# Mutational analysis of a minibinder against a mycobacterial polyketide cyclase family protein

The target was a polyketide cyclase / dehydrase and lipid transport protein from Mycobacteriaceae.

Target sequence: MHTELRYERWYALLSTPLGLGPKTSEVRVVDGTLHVKMGWAFDAHIPIASIAGAEASYERTFTAGVHYSNGRWLVNGSGKGLVALTMEPPVTAKVPLRSVVLRSLVLSVTDPGALIAACTVATA

Starting binder sequence: HHKEKKEKKMLLIYLLSAIAITAMLIAIKKVIDEAKDDDDDDEVDEKVGKAISIPMYIYNKLAMKILLSQ

Predicted complex (target, then binder):
């Protein structure tokens, strides 16, 4: 399964000088592992078996890029198409200069239904 | 004239992006250096997360202001 991080046009423009634009970003499931990458700022390989929850998020956000708040990482180019993932057990994600514990992730994707389906049925 | 204005805006945004990346890396390195021996990994991860989040937020806000300026 392959989808893309969803970018608003304005953020595709702003993120490119940072090296975080669509061309250097990826959301893909291969061999039971979800790969989420936004440029050099975030890179995680998440076993589907570790995904305890995957659901659409309708929470309104005005931020974009890579953000952390209250135990949750947000990796988005848009406030739309958000999917919230919960990991049990937690996994690691690579951010600049450090690997961090990833317990909760929200990402914007072009096909949230496909991502949710891939995260919930692959364990069967 | 309009084309020149857009090119100058993009040059300024590229300069701002370089400043933001540099500030972010310095902040992250400072967190890592200060936290070496005794700190809880969750506490360090939170500080690293803020070191990424704050420059990213400031960059997005300032770069958008430049893009929308006349």
């Amino acid at each position: 399964m392959h989808t893309e991080l969803r970018y608003e046009r304005w953020y595709a423009l702003l993120s490119t000088p940072l090296g975080l634009g669509p061309k250097t970003s990826e959301v893909r499931v291969v061999d039971g592992t979800l790969h989420v990458k936004m440029g050099w700022a975030f890179d995680a390989h998440i076993p589907i078996a570790s995904i305890a929850g995957a659901e659409a998020s309708y929470e309104r956000t005005f931020t974009a890029g890579v953000h952390y708040s209250n135990g949750r990482w947000l990796v988005n180019g848009s406030g739309k198409g958000l999917v919230a993932l919960t990991m049990e057990p937690p996994v690691t994600a690579k951010v600049p200069l450090r690997s961090v514990v990833l317990r909760s992730l929200v990402l914007s994707v072009t096909d949230p239904g496909a991502l949710i389906a891939a995260c919930t049925v692959a364990t069967a | 004239h309009h084309k020149e204005k857009k090119e100058k805006k993009m040059l300024l945004i590229y300069l701002l992006s370089a400043i933001a990346i540099t500030a972010m890396l310095i902040a992250i390195k400072k967190v890592i250096d200060e936290a070496k021996d005794d700190d809880d990994d969750d506490e360090v991860d939170e500080k690293v997360g803020k070191a990424i989040s704050i420059p990213m937020y400031i960059y997005n806000k300032l770069a958008m202001k430049i893009l929308l300026s006349q």

All structures and binding effects were computed with a model, and none was measured experimentally.

## Trial 1: S17→T and L67→H

In the starting binder, S17 lay against target P17 and L18 and hydrogen-bonded to the proline's backbone, while L67 contacted target L13. Predicted affinity fell with S17→T and L67→H. T17 retained only L18, and H67 scarcely reached L13. A branched side chain may have fitted poorly beside the proline, although the more polar histidine could also have contributed. The starting design remained the parent.

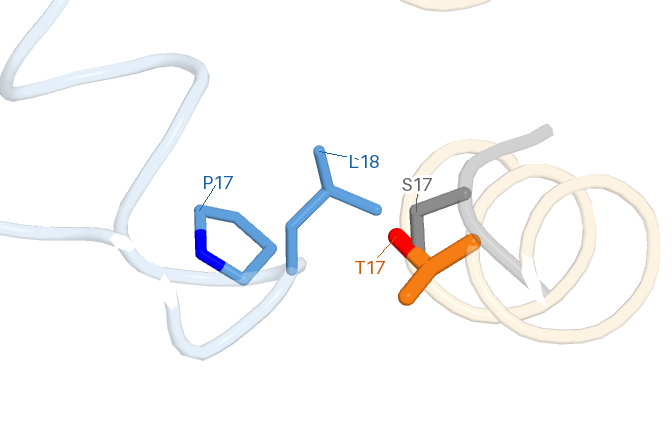
S17→T beside target P17 and L18, with the old side chain in gray, the new one in orange and target residues in blue. Only one of the repeated predictions is pictured each time, with dashes for its possible hydrogen bonds; only those that persist from model to model count as bonds in the text.

## Trial 2: S17→D, M56→W, Y59→V and M64→W

Three second-helix residues were mutated along with S17. M56 had contacted target L20, G65 and H67, and M64 target W10 and L14. Y59 had covered target L14 and L18 and hydrogen-bonded to the L14 backbone. The result was a large predicted loss.

V59 had no stable contact, D17 lost target P17, and W64 kept only W10. W56 retained its partners and bonded to the target A64 backbone. Poorer coverage of the target's hydrophobic L13–L18 stretch was a plausible cause.

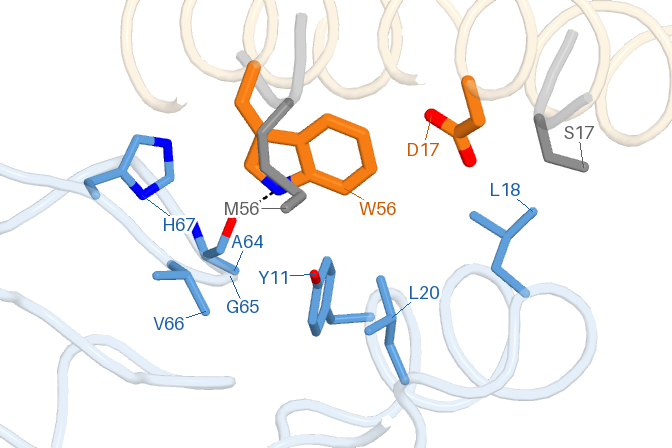
M56→W and S17→D among target L18, L20 and A64–H67.

## Trial 3: M10→V, I13→L, L25→A and M64→F

Binder M10 and L25 had only grazed the target, whereas I13 met target P17 and M64 met W10 and L14. The four mutations were predicted to be tolerated, with no clear change, and were not retained. L13 of the binder now touched target L14, F64 kept only W10, and V10 and A25 made little contact. These positions appeared to allow some variation among nonpolar residues.

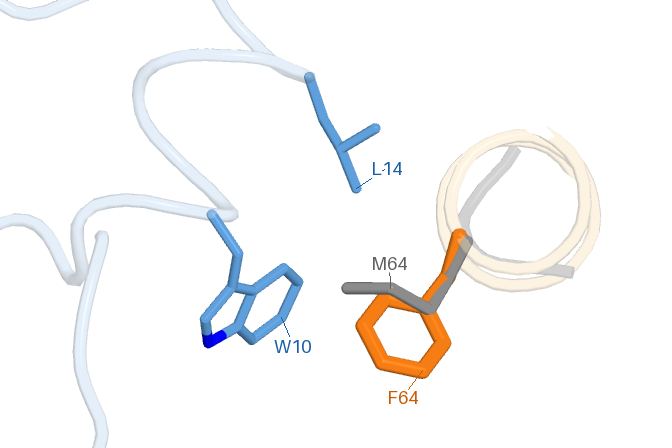
M64→F beside target W10 and L14.

## Trial 4: S17→N, I28→A, M56→Q and Y59→I

This trial replaced binder I28, which rested on target P96 and L97, together with S17, M56 and Y59. The variant underperformed severely in silico. N17 and Q56 hydrogen-bonded to the backbones of target L14 and V66, respectively, but Q56 lost methionine's packing, A28 hardly reached its partners, and I59 retained only packing against L14. The new polar bonds apparently could not compensate for the lost nonpolar burial.

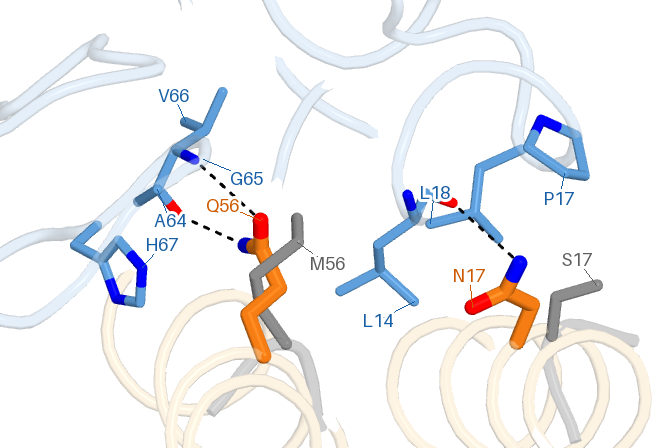
M56→Q and S17→N with target L14, P17, L18 and V66.

## Trial 5: I21→V, G49→A, I52→L and Y57→F

In the parent, I21 contacted target L18 and W40, I52 contacted V66, W73 and V95, and G49 and Y57 made only marginal contacts. Mutating all four produced a predicted loss.

V21 kept its partners, A49 met target Y68 and W73, L52 exchanged W73 for W40, and F57 had no stable contact. Binder S53 also lost its bond to the Y68 backbone, suggesting that added bulk at 49 or altered branching at 52 had unsettled the second helix.

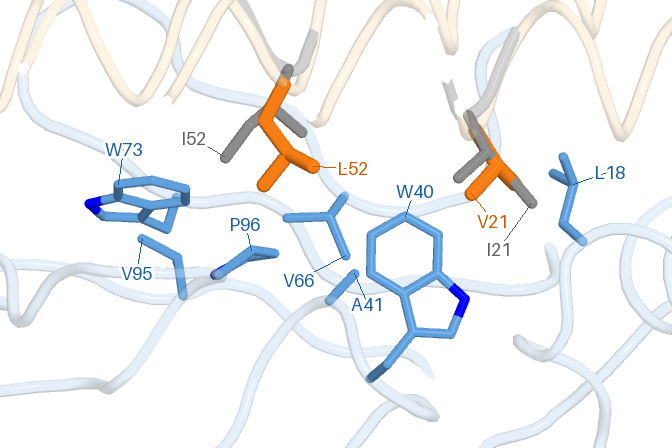
I52→L and I21→V among target L18, W40, V66, W73 and V95.

## Trial 6: D45→E, E46→S, Y59→F and M64→L

Binder D45 had formed a salt bridge with target R98, touched V100 and bonded to the V101 backbone, while E46 lay against Y68. When both were mutated along with Y59 and M64, predicted affinity fell.

E45 kept the backbone bond but lost the salt bridge, S46 barely reached Y68, and L64 kept only target W10. F59 still covered target L14 and L18 but lacked the hydrogen-bonding hydroxyl. Either missing polar interaction could have mattered.

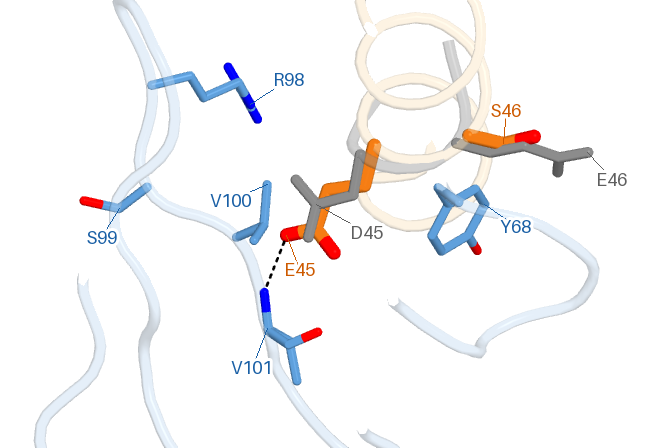
D45→E and E46→S near target Y68 and R98–V101.

## Trial 7: I21→L and M64→F

Binder I21 had spanned target L18 and W40, and M64 target W10 and L14. The double mutant underperformed the parent in silico. L21 touched only W40, while F64 kept both partners. Because M64→F had been tolerated in trial 3, albeit in different company, I21→L was the likelier cause, though the contacts did not establish why.

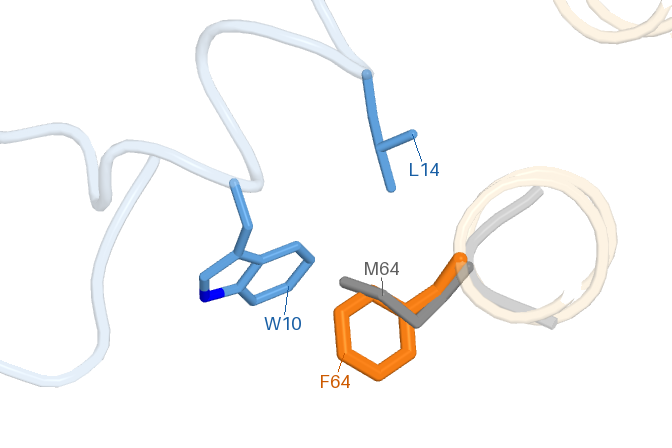
M64→F with target W10 and L14.

## Trial 8: Y14→H, M24→F, Y59→E and L67→Y

The mutated binder residues had contacted target P17 (Y14), W40 (M24), L14 and L18 (Y59), and L13 (L67). Predicted affinity fell sharply. The binder could not be placed reliably, so no new contacts could be assigned. Putting a charged glutamate against two leucines was chemically unfavorable, but this explanation remained conjectural.

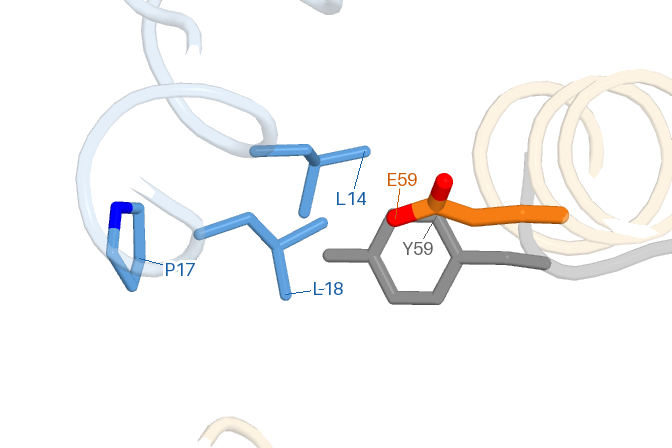
Y59→E with target L14, P17 and L18.

## Trial 9: Y14→W, D45→N, Y59→K and L67→A

Binder Y14, Y59 and L67, all facing the target's L13–L18 stretch, were mutated together with D45, a partner of target R98. The combination was predicted to be highly damaging.

W14 and A67 had no stable contacts, and K59 only brushed its leucines. N45 kept the V101 backbone bond and met target Y68 and W73, but could not form a salt bridge. Every large loss so far had removed the aromatic ring at 59, which implicated it without isolating its effect.

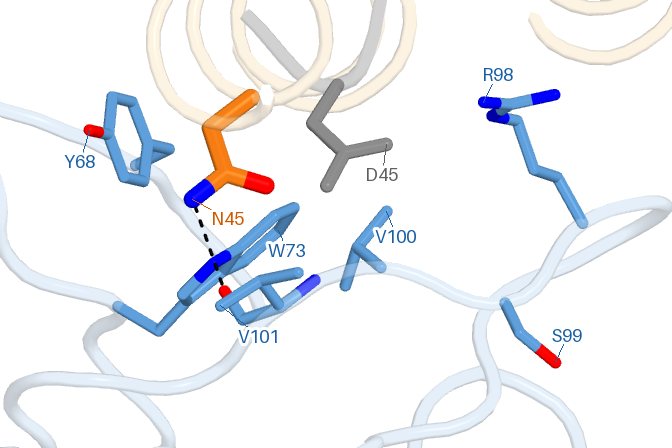
D45→N among target Y68, W73, R98 and V101.

## Trial 10: I21→K and I52→V

Two binder isoleucines were replaced: I21, against target L18 and W40, and I52, against V66, W73 and V95. Predicted affinity rose, and this variant became the parent.

K21 kept W40, and V52 kept V66 and W73. Binder L25, I32 and M56 gained contacts with target P96, R98 and V66, respectively, although L67 lost L13. The smaller valine may have let the helices settle closer, and lysine's long aliphatic stem can lie along a tryptophan ring. The two effects were not separated.

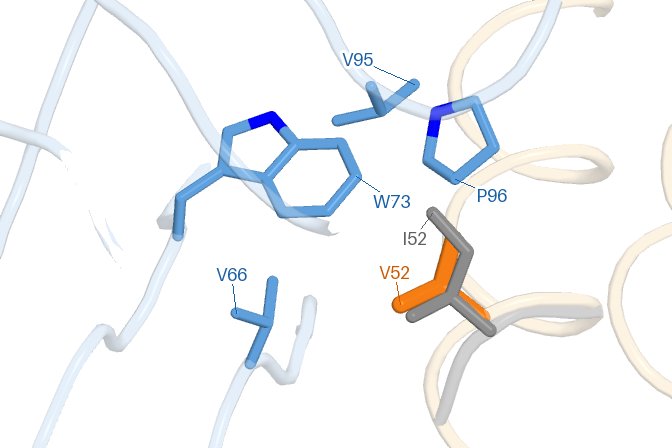
I52→V beside target V66, W73, V95 and P96.

## Trial 11: S17→A, K29→E, D42→E and V44→T

In the new parent, S17 bonded to the target P17 backbone, K29 grazed L97, D42 paired with R103, and V44 touched R98. The mutations left predicted affinity essentially unchanged and were not carried forward. A17 kept P17 and L18, E29 and T44 behaved like their predecessors, and E42 lost the salt bridge. Neither that bridge nor the serine's hydrogen bond appeared essential.

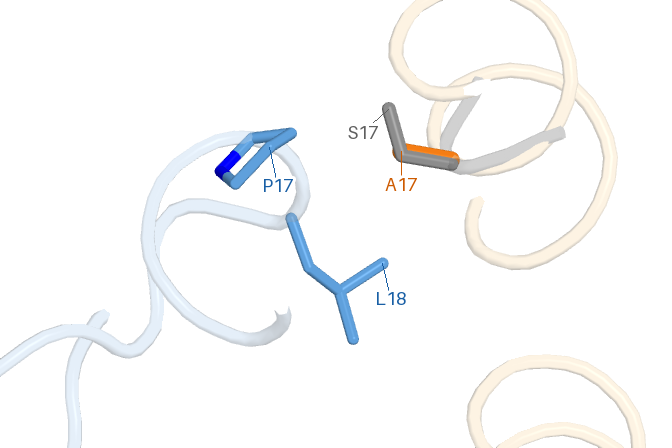
S17→A against target P17 and L18.

## Trial 12: V48→Q and S53→I

Binder V48 had rested against target R98, while S53 touched H67 and bonded to the Y68 backbone. Replacing them was predicted to be damaging. Q48 hydrogen-bonded to R98 and the target P96 backbone, but binder D41 lost its salt bridge to R98. I53, lacking a hydroxyl, lost the backbone bond and barely met H67. The disrupted interactions probably outweighed the new ones.

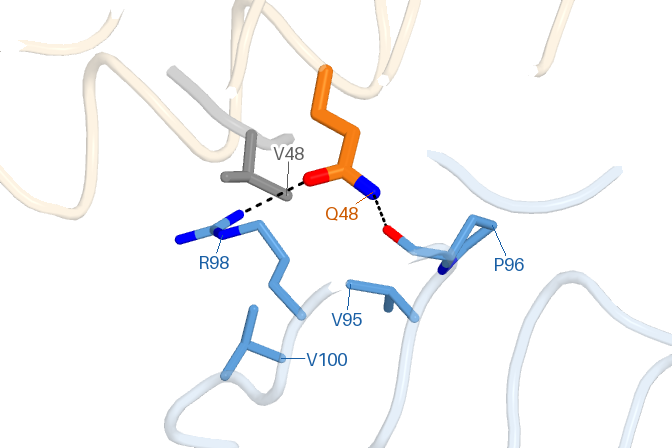
V48→Q near target P96 and R98.

## Trial 13: D41→Q and V44→Y

Both binder residues had engaged target R98, D41 through charge and V44 through packing. Their mutation gave a predicted loss. Q41 moved to target V101, and Y44 both touched and hydrogen-bonded to R98, yet binder D45 also lost its salt bridge. A neutral hydrogen bond seemed a poor substitute for carboxylates around this arginine.

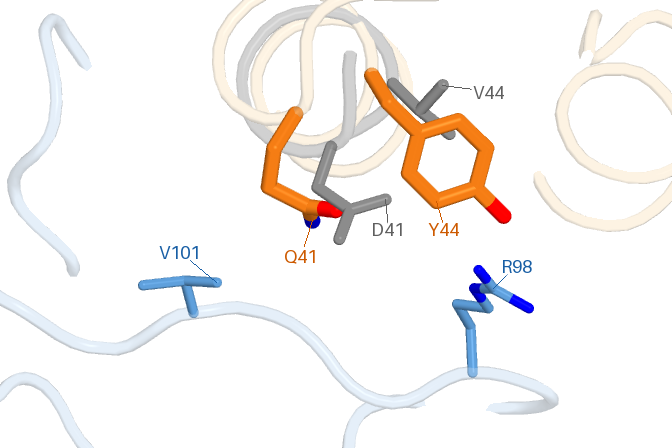
V44→Y and D41→Q with target R98 and V101.

## Trial 14: E7→K, I32→L, V52→I and M56→F

Binder E7 had no stable contact, I32 touched target L97 and R98, V52 touched V66 and W73, and M56 lay across L20 and G65–H67. The variant underperformed in silico.

K7 stayed unengaged, L32 kept both partners, and I52 regained target V95. F56 gained target L18 and A41 but left G65 and H67. The rigid ring may have followed this surface less well than flexible methionine, or restoring isoleucine may have reversed part of the earlier gain.

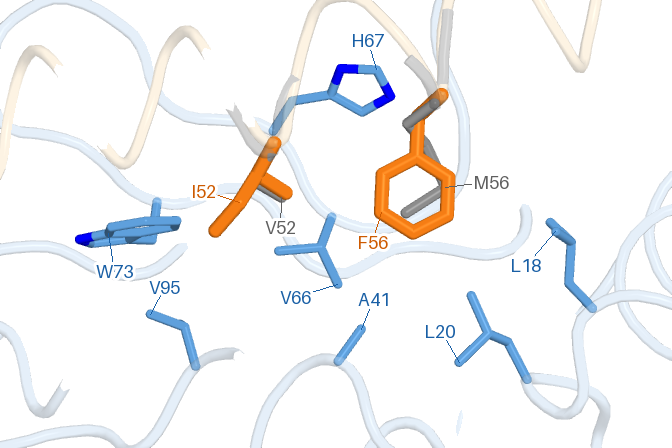
M56→F and V52→I among target L18, L20, A41, V66, H67, W73 and V95.

## Trial 15: H1→G, K6→F, S17→A and I32→L

Binder H1 and K6 had lacked stable contacts, while S17 met target P17 and L18, and I32 met L97 and R98. The four mutations yielded a predicted gain, and all passed into the next parent.

F6 now lay against target L13, as did binder M10 and L67. G1 remained unengaged, and A17 and L32 kept their packing partners. Since those two mutations had appeared earlier in trials without a gain, the hydrophobic cluster around L13 was the likeliest explanation, although K6→F was never tested alone.

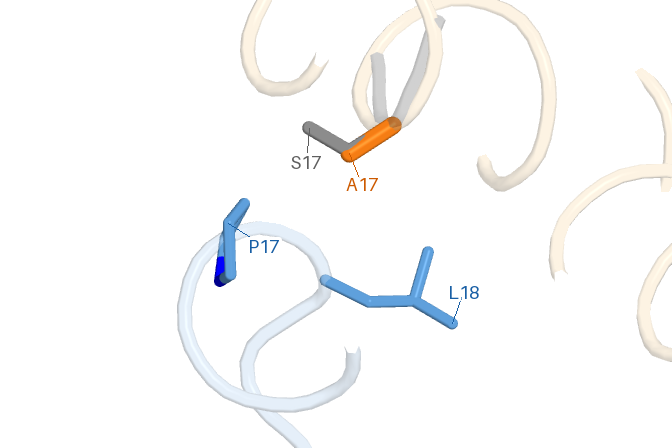
S17→A beside target P17 and L18.

## Trial 16: K30→R and E46→D

Binder K30 had no stable target contact, and E46 lay against target Y68. These charge-preserving mutations were predicted to be neutral, and the parent was kept. R30 remained unengaged, while D46 still touched Y68 and added a hydrogen bond to it. That bond may have offered little over bonding to water.

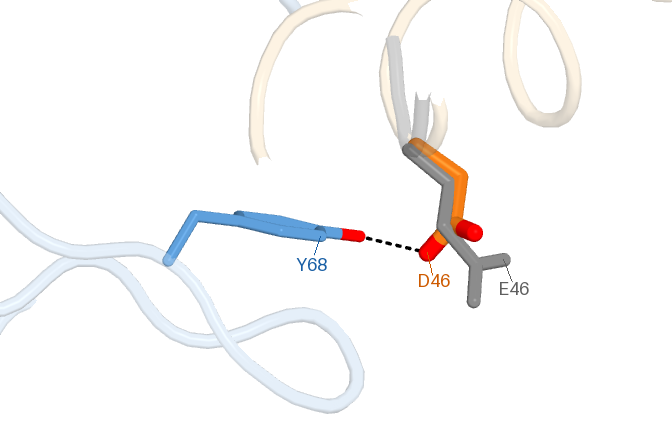
E46→D beside target Y68.

## The resulting design and the target's preferences

The best design came from trial 15 and carried H1→G, K6→F, S17→A, I21→K, I32→L and I52→V. It greatly outperformed the starting design in silico, and its interface was modelled with confidence.

Final binder sequence: GHKEKFEKKMLLIYLLAAIAKTAMLIAIKKVLDEAKDDDDDDEVDEKVGKAVSIPMYIYNKLAMKILLSQ

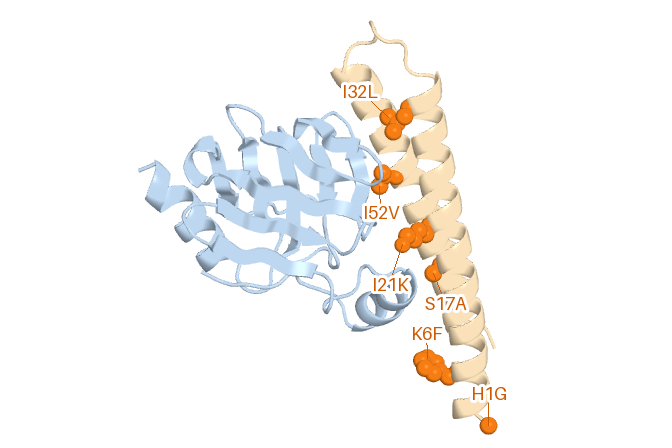
The final complex, with the target in pale blue, the binder in pale orange and side chains that differ from the start as orange spheres.

Because mutations were always combined, preferences at single positions were inferred. The predictions favored nonpolar coverage of the target's W10–L18 region: binder F6, M10 and L67 around L13, a small alanine or serine at 17 against P17 and L18, and above all tyrosine at 59, offering both a ring and a backbone hydrogen bond to L14. In the middle of the interface, they favored binder K21 and M24 against target W40, compact valine at 52 against V66 and W73, serine at 53 for the Y68 backbone, and flexible methionine at 56. Around target P96–R98, they favored aliphatic residues at binder 28, 32 and 48, with aspartates at 41 and 45 pairing with R98.

The predictions disfavored designs with nonaromatic residues at 59, larger polar residues at 17, aromatic residues or glutamine at 56, or new hydrogen bonds gained at the expense of hydrophobic packing or the salt bridges to target R98.